Interviewer: The target is a Csa3 CRISPR-associated Rossmann-like domain-containing protein from Sulfolobaceae: MKVLVLSLGFTVEYLVRIISTRGTSDVEKIIIFTSFGEDPLSRKRAEDTINYAKDYLSKAGLNYEIKALDISKSFLNVVLQIAETLKKYNEMEIYILGGMRLFALSLYYYGLVAKSLNKNVKVILYTEDMSLIGELPLTIPEKLKDEEIKILKVIENQKSLKDIAKSLNKSISTISKQMDSLEENKLVECQKIGNLKQCKITELGKILLQLEDKNV

The starting binder is a nanobody: QVQLVESGGGLVQAGDSLRVSCAGSGFTYRILGVGWFRQAPGKEREFVASILLESDTHYADSVRGRFTISRDNAESMMYLQMNSLKPEDTAVYYCAASGSVINDPEDPDAYAYWGQGTQVTVSS

Here is the predicted structure of the unmutated complex.
């Protein structure tokens, strides 16, 4: 069972649209983060938006929790507030919507940290027009070893483990171990095509190769 | 660590007024609901009043029109002004708070933080 995590700005429509599009059959709880501004009009608007969300979620029969972040604090303190709410959950989908940059960045940073601690977390980004951009990367890549650079260069677009091993004059078992590590870190994607395991470099892998390959 | 401390209880005569206060400290996040509960000797804890969000007030029928709940977010204080007190109002009064939006203000389980209570005694 999963927890959905969303931020609530001044427009409840995004909450309703995500819930209706994603569905909730596997959702145990919806956690919503919001904040209050300093002036009375923005505070009243926030209160009205929270009440609308409360009514929507209650009528939908959904289990939810709405909390307000203290955004006058430092960035990492805001992340700490998020962590204090989310620490008891192990499986979550975090939806980043347009609007408040602090929330978007804080939720994404939390996702990176949670993933590094082996929590089952996804972070999903939508554009301002509610087009799905997709799942954001949560792997913080380590510096590539020289052997990993060689592997990524040899793949080019797509190559089998057999051909990579031949190109580097190494055993298939050695390449397979290195490829498993690269795939776990999302630097390559592998699939079986016929009897051969084919691998291609990911966009994340291309970024690291471009930054760390001194022979460009 | 969040702490809630009540004050202002005491002994008063029927018909008198009394104001009890609740001081909050240790908040790392905003409090979205505050409330007062009371417990008379030998009875269960019962709901008295609450404020949800900024201004959504709720009162038990037994105190409506006599009690007024208020809060001062800048000072992390909340208050219960009790007018036209009756002997039936004799109880320990507890303040409570939630860092989450509350659905049912009368449910004690909706509140994560509790004070130790202040005694209010109304003699006839």
């Amino acid at each position: 069972m999963k927890v959905l995590v969303l931020s609530l700005g001044f427009t409840v429509e995004y909450l309703v649209r995500i819930i209706s599009t994603r569905g909730t059959s596997d959702v145990e709880k919806i956690i919503i983060f919001t904040s209050f501004g300093e002036d009375p009009l923005s505070r009243k608007r926030a209160e009205d938006t929270i009440n609308y969300a409360k009514d929507y979620l209650s009528k939908a029969g959904l289990n939810y929790e709405i909390k307000a972040l203290d955004i006058s604090k430092s960035f990492l303190n805001v992340v700490l507030q998020i962590a204090e709410t989310l620490k008891k959950y192990n499986e979550m989908e975090i939806y980043i919507l347009g609007g408040m940059r602090l929330f978007a960045l804080s939720l994404y940073y939390y996702g990176l940290v949670a993933k590094s601690l082996n929590k089952n977390v996804k972070v999903i980004l939508y554009t301002e027009d509610m087009s799905l951009i997709g799942e954001l990367p949560l792997t913080i890549p380590e510096k590539l070893k020289d052997e990993e650079i060689k592997i990524l260069k040899v793949i080019e677009n797509q190559k089998s483990l057999k051909d990579i091993a031949k190109s580097l004059n190494k055993s298939i078992s050695t390449i397979s171990k290195q490829m498993d590590s690269l795939e776990e870190n999302k630097l390559v994607e592998c699939q079986k095509i016929g009897n051969l395991k084919q691998c291609k470099i990911t966009e994340l892998g291309k970024i690291l190769l471009q930054l760390e390959d001194k022979n460009v | 660590q969040v702490q809630l401390v009540e004050s202002g209880g005491g002994l008063v005569q029927a018909g008198d007024s009394l104001r009890v206060s609740c001081a909050g400290s240790g908040f790392t996040y905003r409090i979205l609901g505050v409330g007062w509960f009371r417990q008379a000797p030998g009875k269960e804890r019962e709901f008295v009043a609450s404020i949800l969000l900024e201004s959504d007030t709720h009162y038990a029928d037994s105190v409506r029109g006599r009690f007024t709940i208020s809060r001062d977010n800048a000072e992390s204080m909340m208050y219960l002004q009790m007018n036209s007190l009756k002997p039936e109002d004799t109880a320990v009064y507890y303040c409570a708070a939630s860092g989450s939006v509350i659905n049912d203000p009368e449910d004690p389980d909706a509140y994560a933080y509790w004070g130790q209570g202040t005694q209010v005694t109304v003699s006839s």

Where do they meet?

Designer: All structures and binding outcomes here are computed predictions, not measurements. Numbering is sequential along each chain, with no antibody scheme. The binder's CDR1 lies against the target's Phe36, Ala68 and Asp70. CDR2 meets a target helix bearing Arg43, Glu47 and Ile50, while CDR3 follows the target strand from Tyr64 to Lys67.

Interviewer: Each step mutates the incumbent, our best design so far. Does T28S, in CDR1, bind more tightly?

Designer: No, predicted binding is essentially unchanged. Thr28 only grazes the target, whereas serine hydrogen-bonds to its Glu84. However, the binder's Arg30 and Ser55 lose their bonds to the target's Asp70 and Glu47, perhaps offsetting that. The incumbent stays.

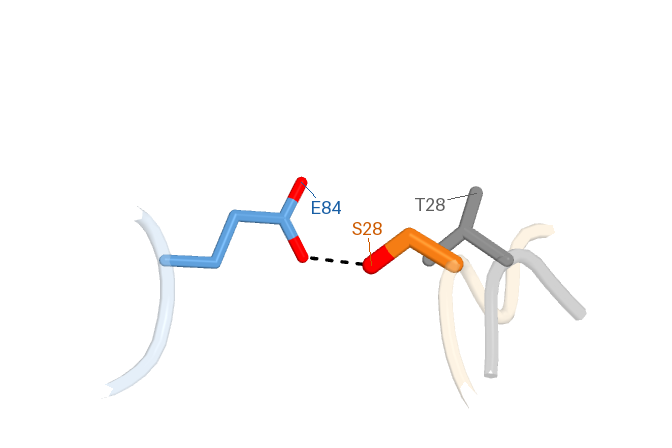
T28S beside the target's Glu84, with the old side chain gray, the new one orange and target residues blue. Throughout, dashed lines are the polar contacts of just the one model drawn; the discussion ignores those that don't recur across predictions.

Interviewer: Were the binder to carry Y29S, next door, how would it fare?

Designer: Likely better. Tyrosine merely brushes the target's Ala68 and Gln81, while the small serine hydrogen-bonds to its Asp70. The binder's Arg30 switches its salt bridge from Asp70 to the target's Glu84. Shedding a bulky ring may let the loop settle. This becomes the incumbent.

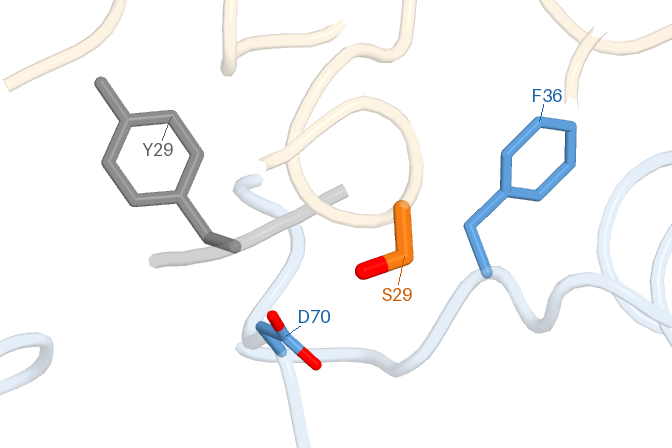
Y29S with the target's Phe36 and Asp70, the old binder laid onto the new pose.

Interviewer: Is E54R, in CDR2, a gain, a loss or neutral?

Designer: A predicted loss. Glu54 forms a salt bridge with the target's Arg43. Arginine pairs with the target's Asp48 instead, and the binder's Ser55 loses its hydrogen bonds to the target's Glu47. The new charge pair apparently doesn't repay that disruption, so we drop it.

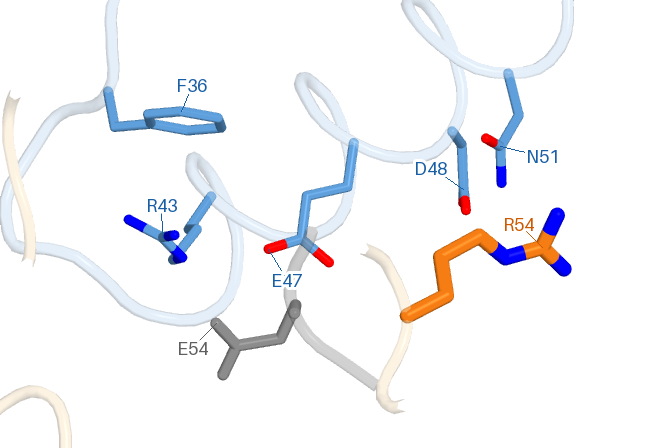
E54R among the target's Phe36, Arg43, Glu47, Asp48 and Asn51.

Interviewer: What does L52P, also in CDR2, do to complex formation?

Designer: It is predicted to disfavour it. Leu52 hardly reaches the target's Glu47, and the variant has no reliable pose, so contacts can't explain this. Proline may distort the loop's backbone. The incumbent stands.

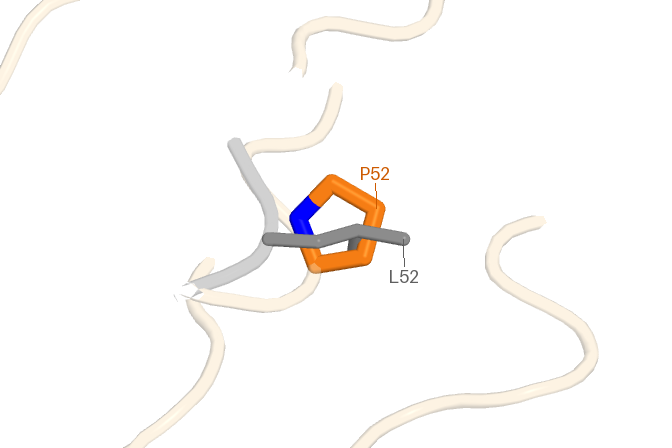
L52P, with no target residue close enough to be drawn.

Interviewer: How do L32F, L53T and V101D together change binding?

Designer: They sharply erode predicted binding, leaving no dependable pose, and are discarded. In CDR1, Leu32 rests on the target's Phe36, Lys67 and Ala68. Leu53 covers its Glu47 and Ile50, and Val101 in CDR3 its Ile50, Lys54 and Ile66. Adding bulk, polarity and charge to these greasy contacts could each hurt, but I can't separate them.

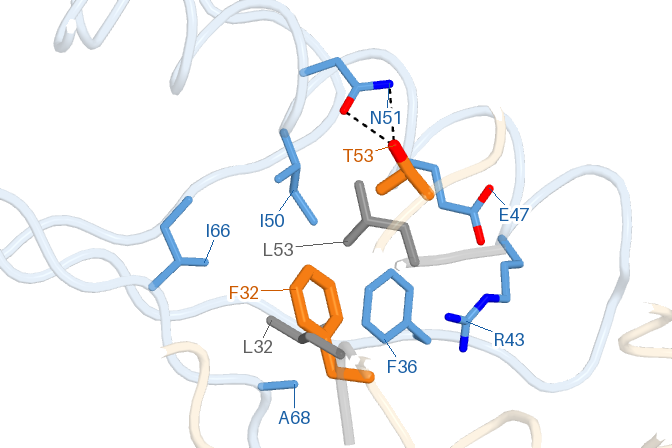
L32F and L53T with the target's Phe36, Arg43, Glu47, Ile50, Asn51, Ile66 and Ala68.

Interviewer: Does L53F with N103R, in CDR3, bind more tightly?

Designer: No, the prediction is about level. Phenylalanine keeps leucine's partners and adds the target's Phe36, Arg43 and Ala46. Arg103 lies against the target's Tyr64, where asparagine makes a hydrogen bond, and the binder's Val101 leaves the target's Ile50. A ring seems to fit at 53, but the pair isn't kept.

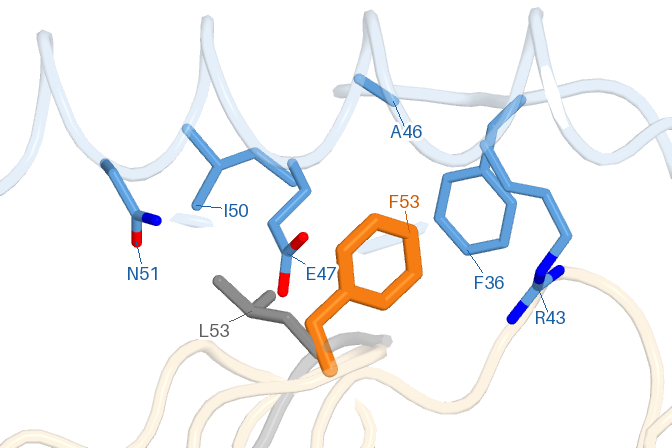
L53F against the target's Phe36, Arg43, Ala46, Glu47, Ile50 and Asn51.

Interviewer: How would the binder fare with E54W?

Designer: Likely far worse, with no trustworthy pose. Tryptophan cannot reproduce glutamate's salt bridge to the target's Arg43, and it may be too large to sit against the helix. Glu54 stays.

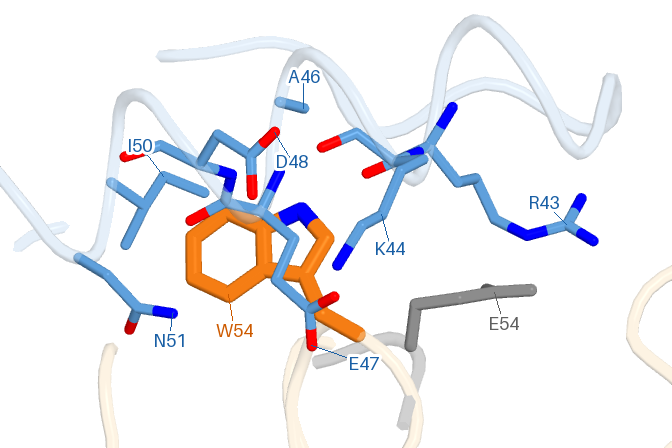
E54W laid onto the earlier design's pose, near the target's Arg43, Lys44, Ala46, Glu47, Asp48, Ile50 and Asn51.

Interviewer: Gain, loss or neutral for S29I with L53S?

Designer: A large predicted loss, so neither is kept. Isoleucine lacks the hydroxyl that Ser29 offers the target's Asp70, and serine lacks the nonpolar surface that Leu53 lays on its Glu47 and Ile50. No convincing pose emerges, and either change could be responsible.

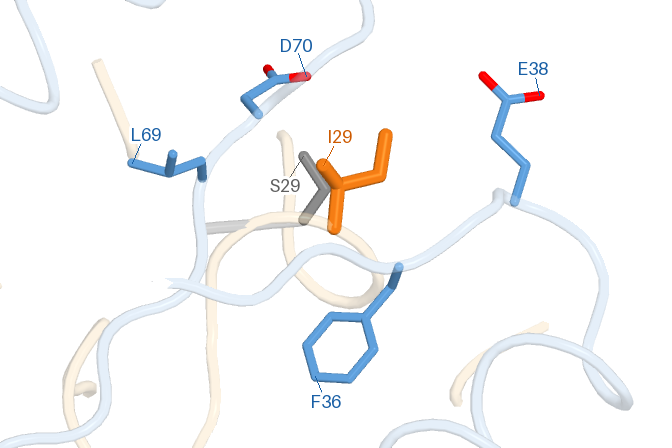
S29I near the target's Phe36, Glu38, Leu69 and Asp70.

Interviewer: What is the outlook for the complex with S55I, in CDR2?

Designer: Its formation is predicted to be strongly disfavoured, and the pose is uncertain. Ser55 hydrogen-bonds to the target's Glu47 through backbone and side chain. Those bonds also vanish with T28S at no net cost, so isoleucine's branched bulk may matter as well. Serine stays.

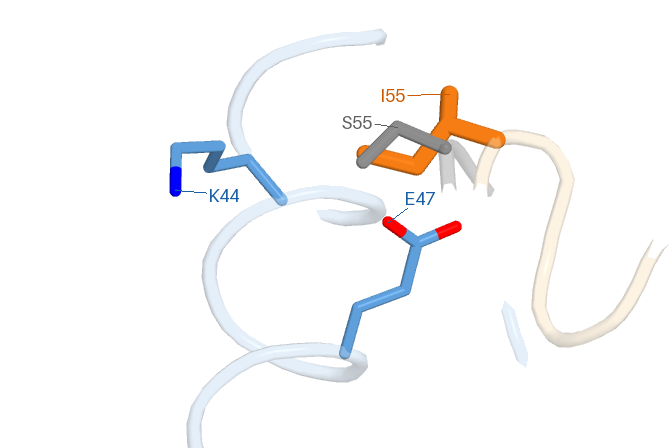
S55I beside the target's Lys44 and Glu47.

Interviewer: How do L53N, G99Q and N103I change binding?

Designer: Predicted binding falls steeply, without a credible pose. Position 53 turns polar beside the target's Ile50, and 103 can no longer offer a side-chain hydrogen bond to its Tyr64. Gly99, in CDR3, pairs backbone to backbone with the target's Ala68, which glutamine might disturb. No single culprit is identifiable, and all are dropped.

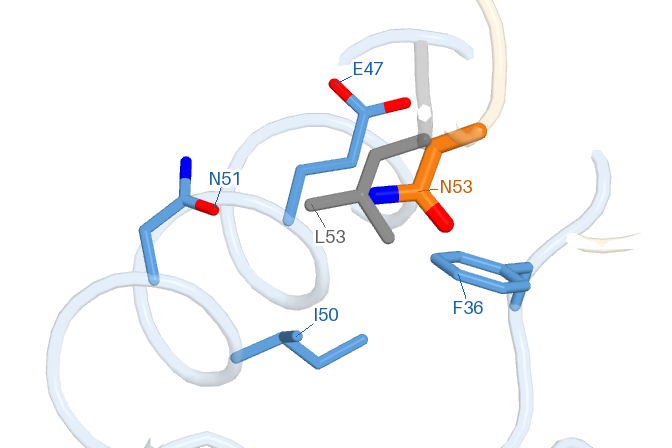
L53N with the target's Phe36, Glu47, Ile50 and Asn51.

Interviewer: Does S29I with E54L bind more tightly?

Designer: No, it is modelled as weaker. Ile29 trades the hydrogen bond to the target's Asp70 for packing on its Lys67, Ala68 and Leu69. Leu54 keeps a backbone bond to the target's Glu47 but loses the Arg43 salt bridge, and the binder's Gly99 parts from the target's Ala68. The added packing seems poor compensation, so the incumbent holds.

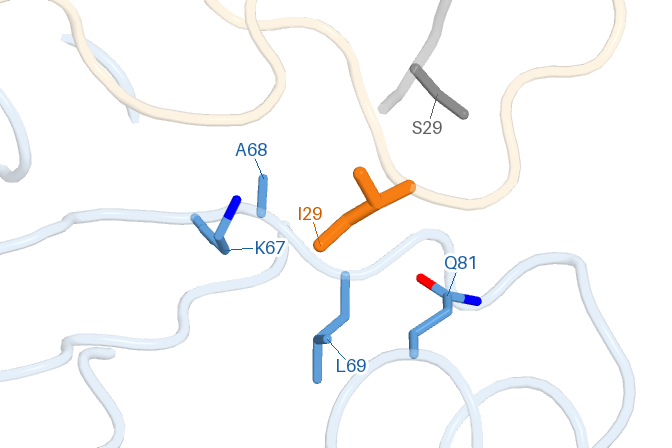
S29I with the target's Lys67, Ala68, Leu69 and Gln81, the old binder laid onto the new pose.

Interviewer: Suppose the binder carries V101I, in CDR3?

Designer: It likely fares better. Isoleucine keeps valine's backbone pairing with the target's Ile66, though not its packing, and the pose shifts. The binder's Asp56 now forms a salt bridge with the target's Lys54, and its Ile102 rests on the target's Glu65. Meanwhile the binder's Ser29 leaves the target's Asp70, and its Glu54 sits near the like-charged Glu47 of the target. The benefit probably comes from this repositioning. It is the new incumbent.

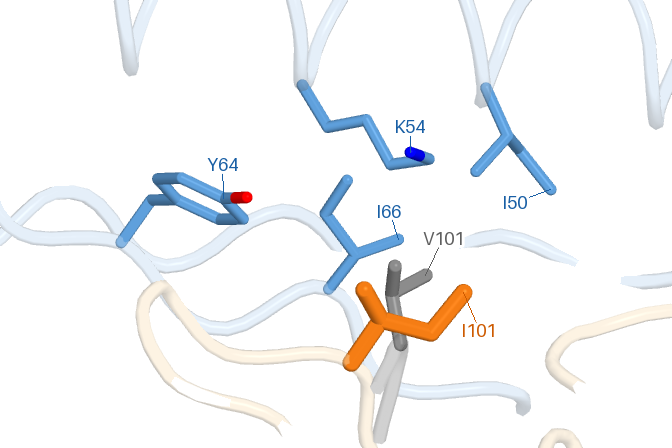
V101I among the target's Ile50, Lys54, Tyr64 and Ile66.

Interviewer: How would you label G99T with I102T?

Designer: A predicted gain. Thr99 retains glycine's backbone pairing with the target's Ala68, and adds packing and a hydrogen bond to its Lys67. Thr102 rests on the target's Glu65, as isoleucine does, and the binder's Ser29 gains a backbone bond to the target's Arg43. Small polar side chains plausibly suit this charged strand, though neither mutation is isolated. Both carry forward.

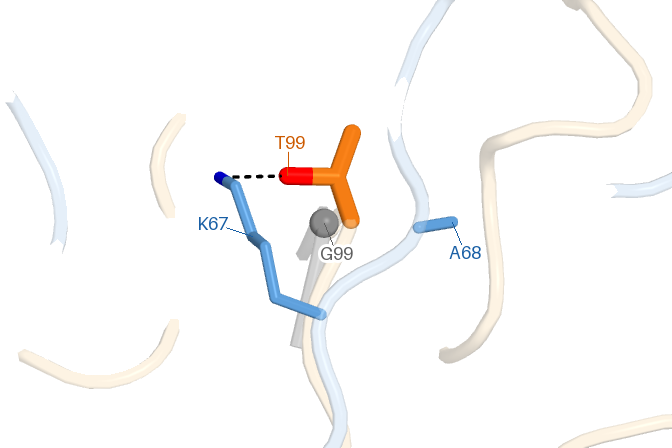
G99T beside the target's Lys67 and Ala68.

Interviewer: What happens to complex formation with D56E, in CDR2?

Designer: It is predicted to be unaffected. Either acid forms the salt bridge with the target's Lys54, suggesting that charge matters more than length here. We keep Asp56.

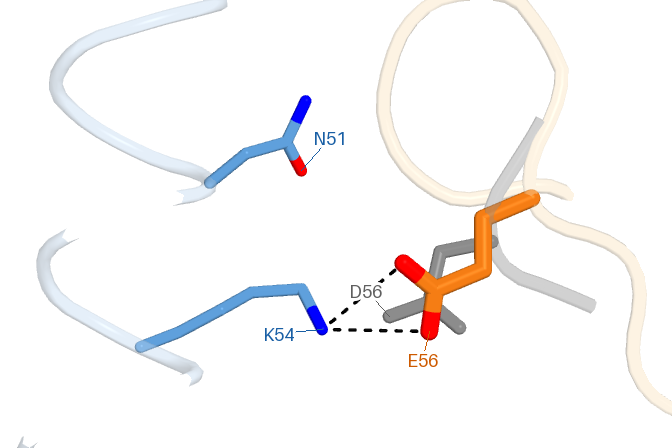
D56E near the target's Asn51 and Lys54.

Interviewer: How do L52D, L53V and E54N change binding?

Designer: They boost predicted binding. Leu52 has no stable partner, whereas aspartate forms a salt bridge with the target's Lys54. Position 53 stays nonpolar, moving from the target's Ile50 and Asn51 to its Glu47. Asn54 removes the like-charge pairing with Glu47, hydrogen-bonding instead to that residue's backbone and to the target's Lys54. The loop seems better matched to the helix's charges, but the credit is shared. All three join the incumbent.

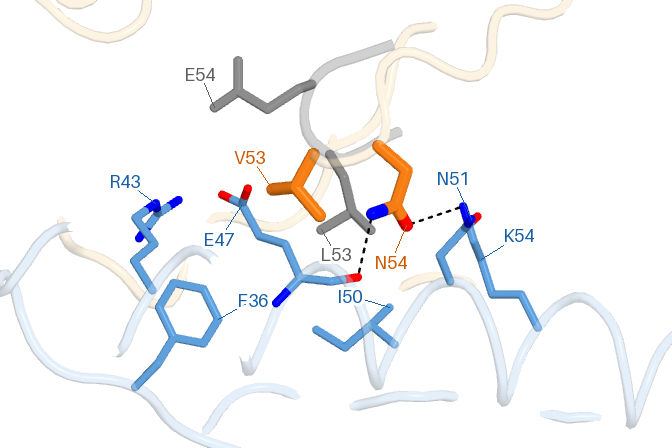
E54N and L53V with the target's Phe36, Arg43, Glu47, Ile50, Asn51 and Lys54.

Interviewer: Does S100Y, in CDR3, bind more tightly?

Designer: No, it is predicted to be much weaker. Ser100 hydrogen-bonds to the target's Glu65. Tyrosine lies on Glu65 and the target's Lys67 without that bond, and the binder's Asn54 stops packing on the target's Lys54. The ring may crowd the strand, so serine stays.

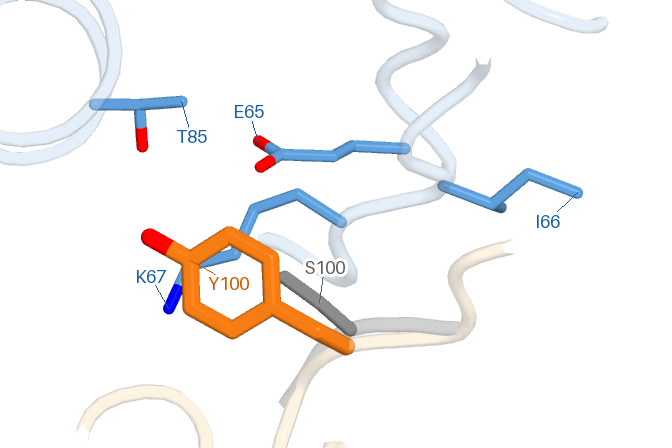
S100Y with the target's Glu65, Ile66, Lys67 and Thr85.

Interviewer: Which design comes out best overall?

Designer: The one carrying Y29S, L52D, L53V, E54N, G99T, V101I and I102T. It has a confidently modelled interface and is predicted to bind far better than the start.

Its sequence is: QVQLVESGGGLVQAGDSLRVSCAGSGFTSRILGVGWFRQAPGKEREFVASIDVNSDTHYADSVRGRFTISRDNAESMMYLQMNSLKPEDTAVYYCAASTSITNDPEDPDAYAYWGQGTQVTVSS

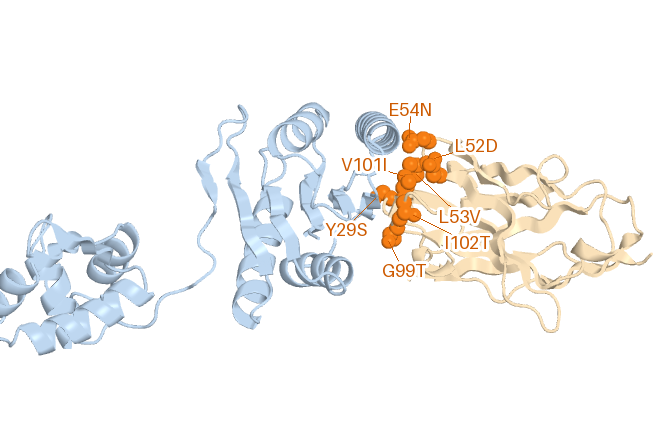
The final complex, with the target pale blue, the binder pale orange and side chains that differ from the start as orange spheres.

Interviewer: So what does this target want from a binder?

Designer: The predictions favor a CDR3 that pairs its backbone with the target's Ile66 and Ala68. That loop has isoleucine at 101, small hydroxyl side chains at 99, 100 and 102 along the target's Glu65 and Lys67, and Asn103 bonding to the target's backbone at Leu62 and Tyr64.

In CDR2, they favor acids at 52 and 56 and a neutral amide at 54, all engaging the target's Lys54, with a nonpolar residue at 53. In CDR1, Ser29 and Leu32 meet the target's Phe36, while Arg30 pairs with its Asp70.

They weigh against proline at 52, arginine or tryptophan at 54, isoleucine at 55 and tyrosine at 100. Polar residues at 53 and isoleucine at 29 also look unfavorable, though they appear only alongside other mutations.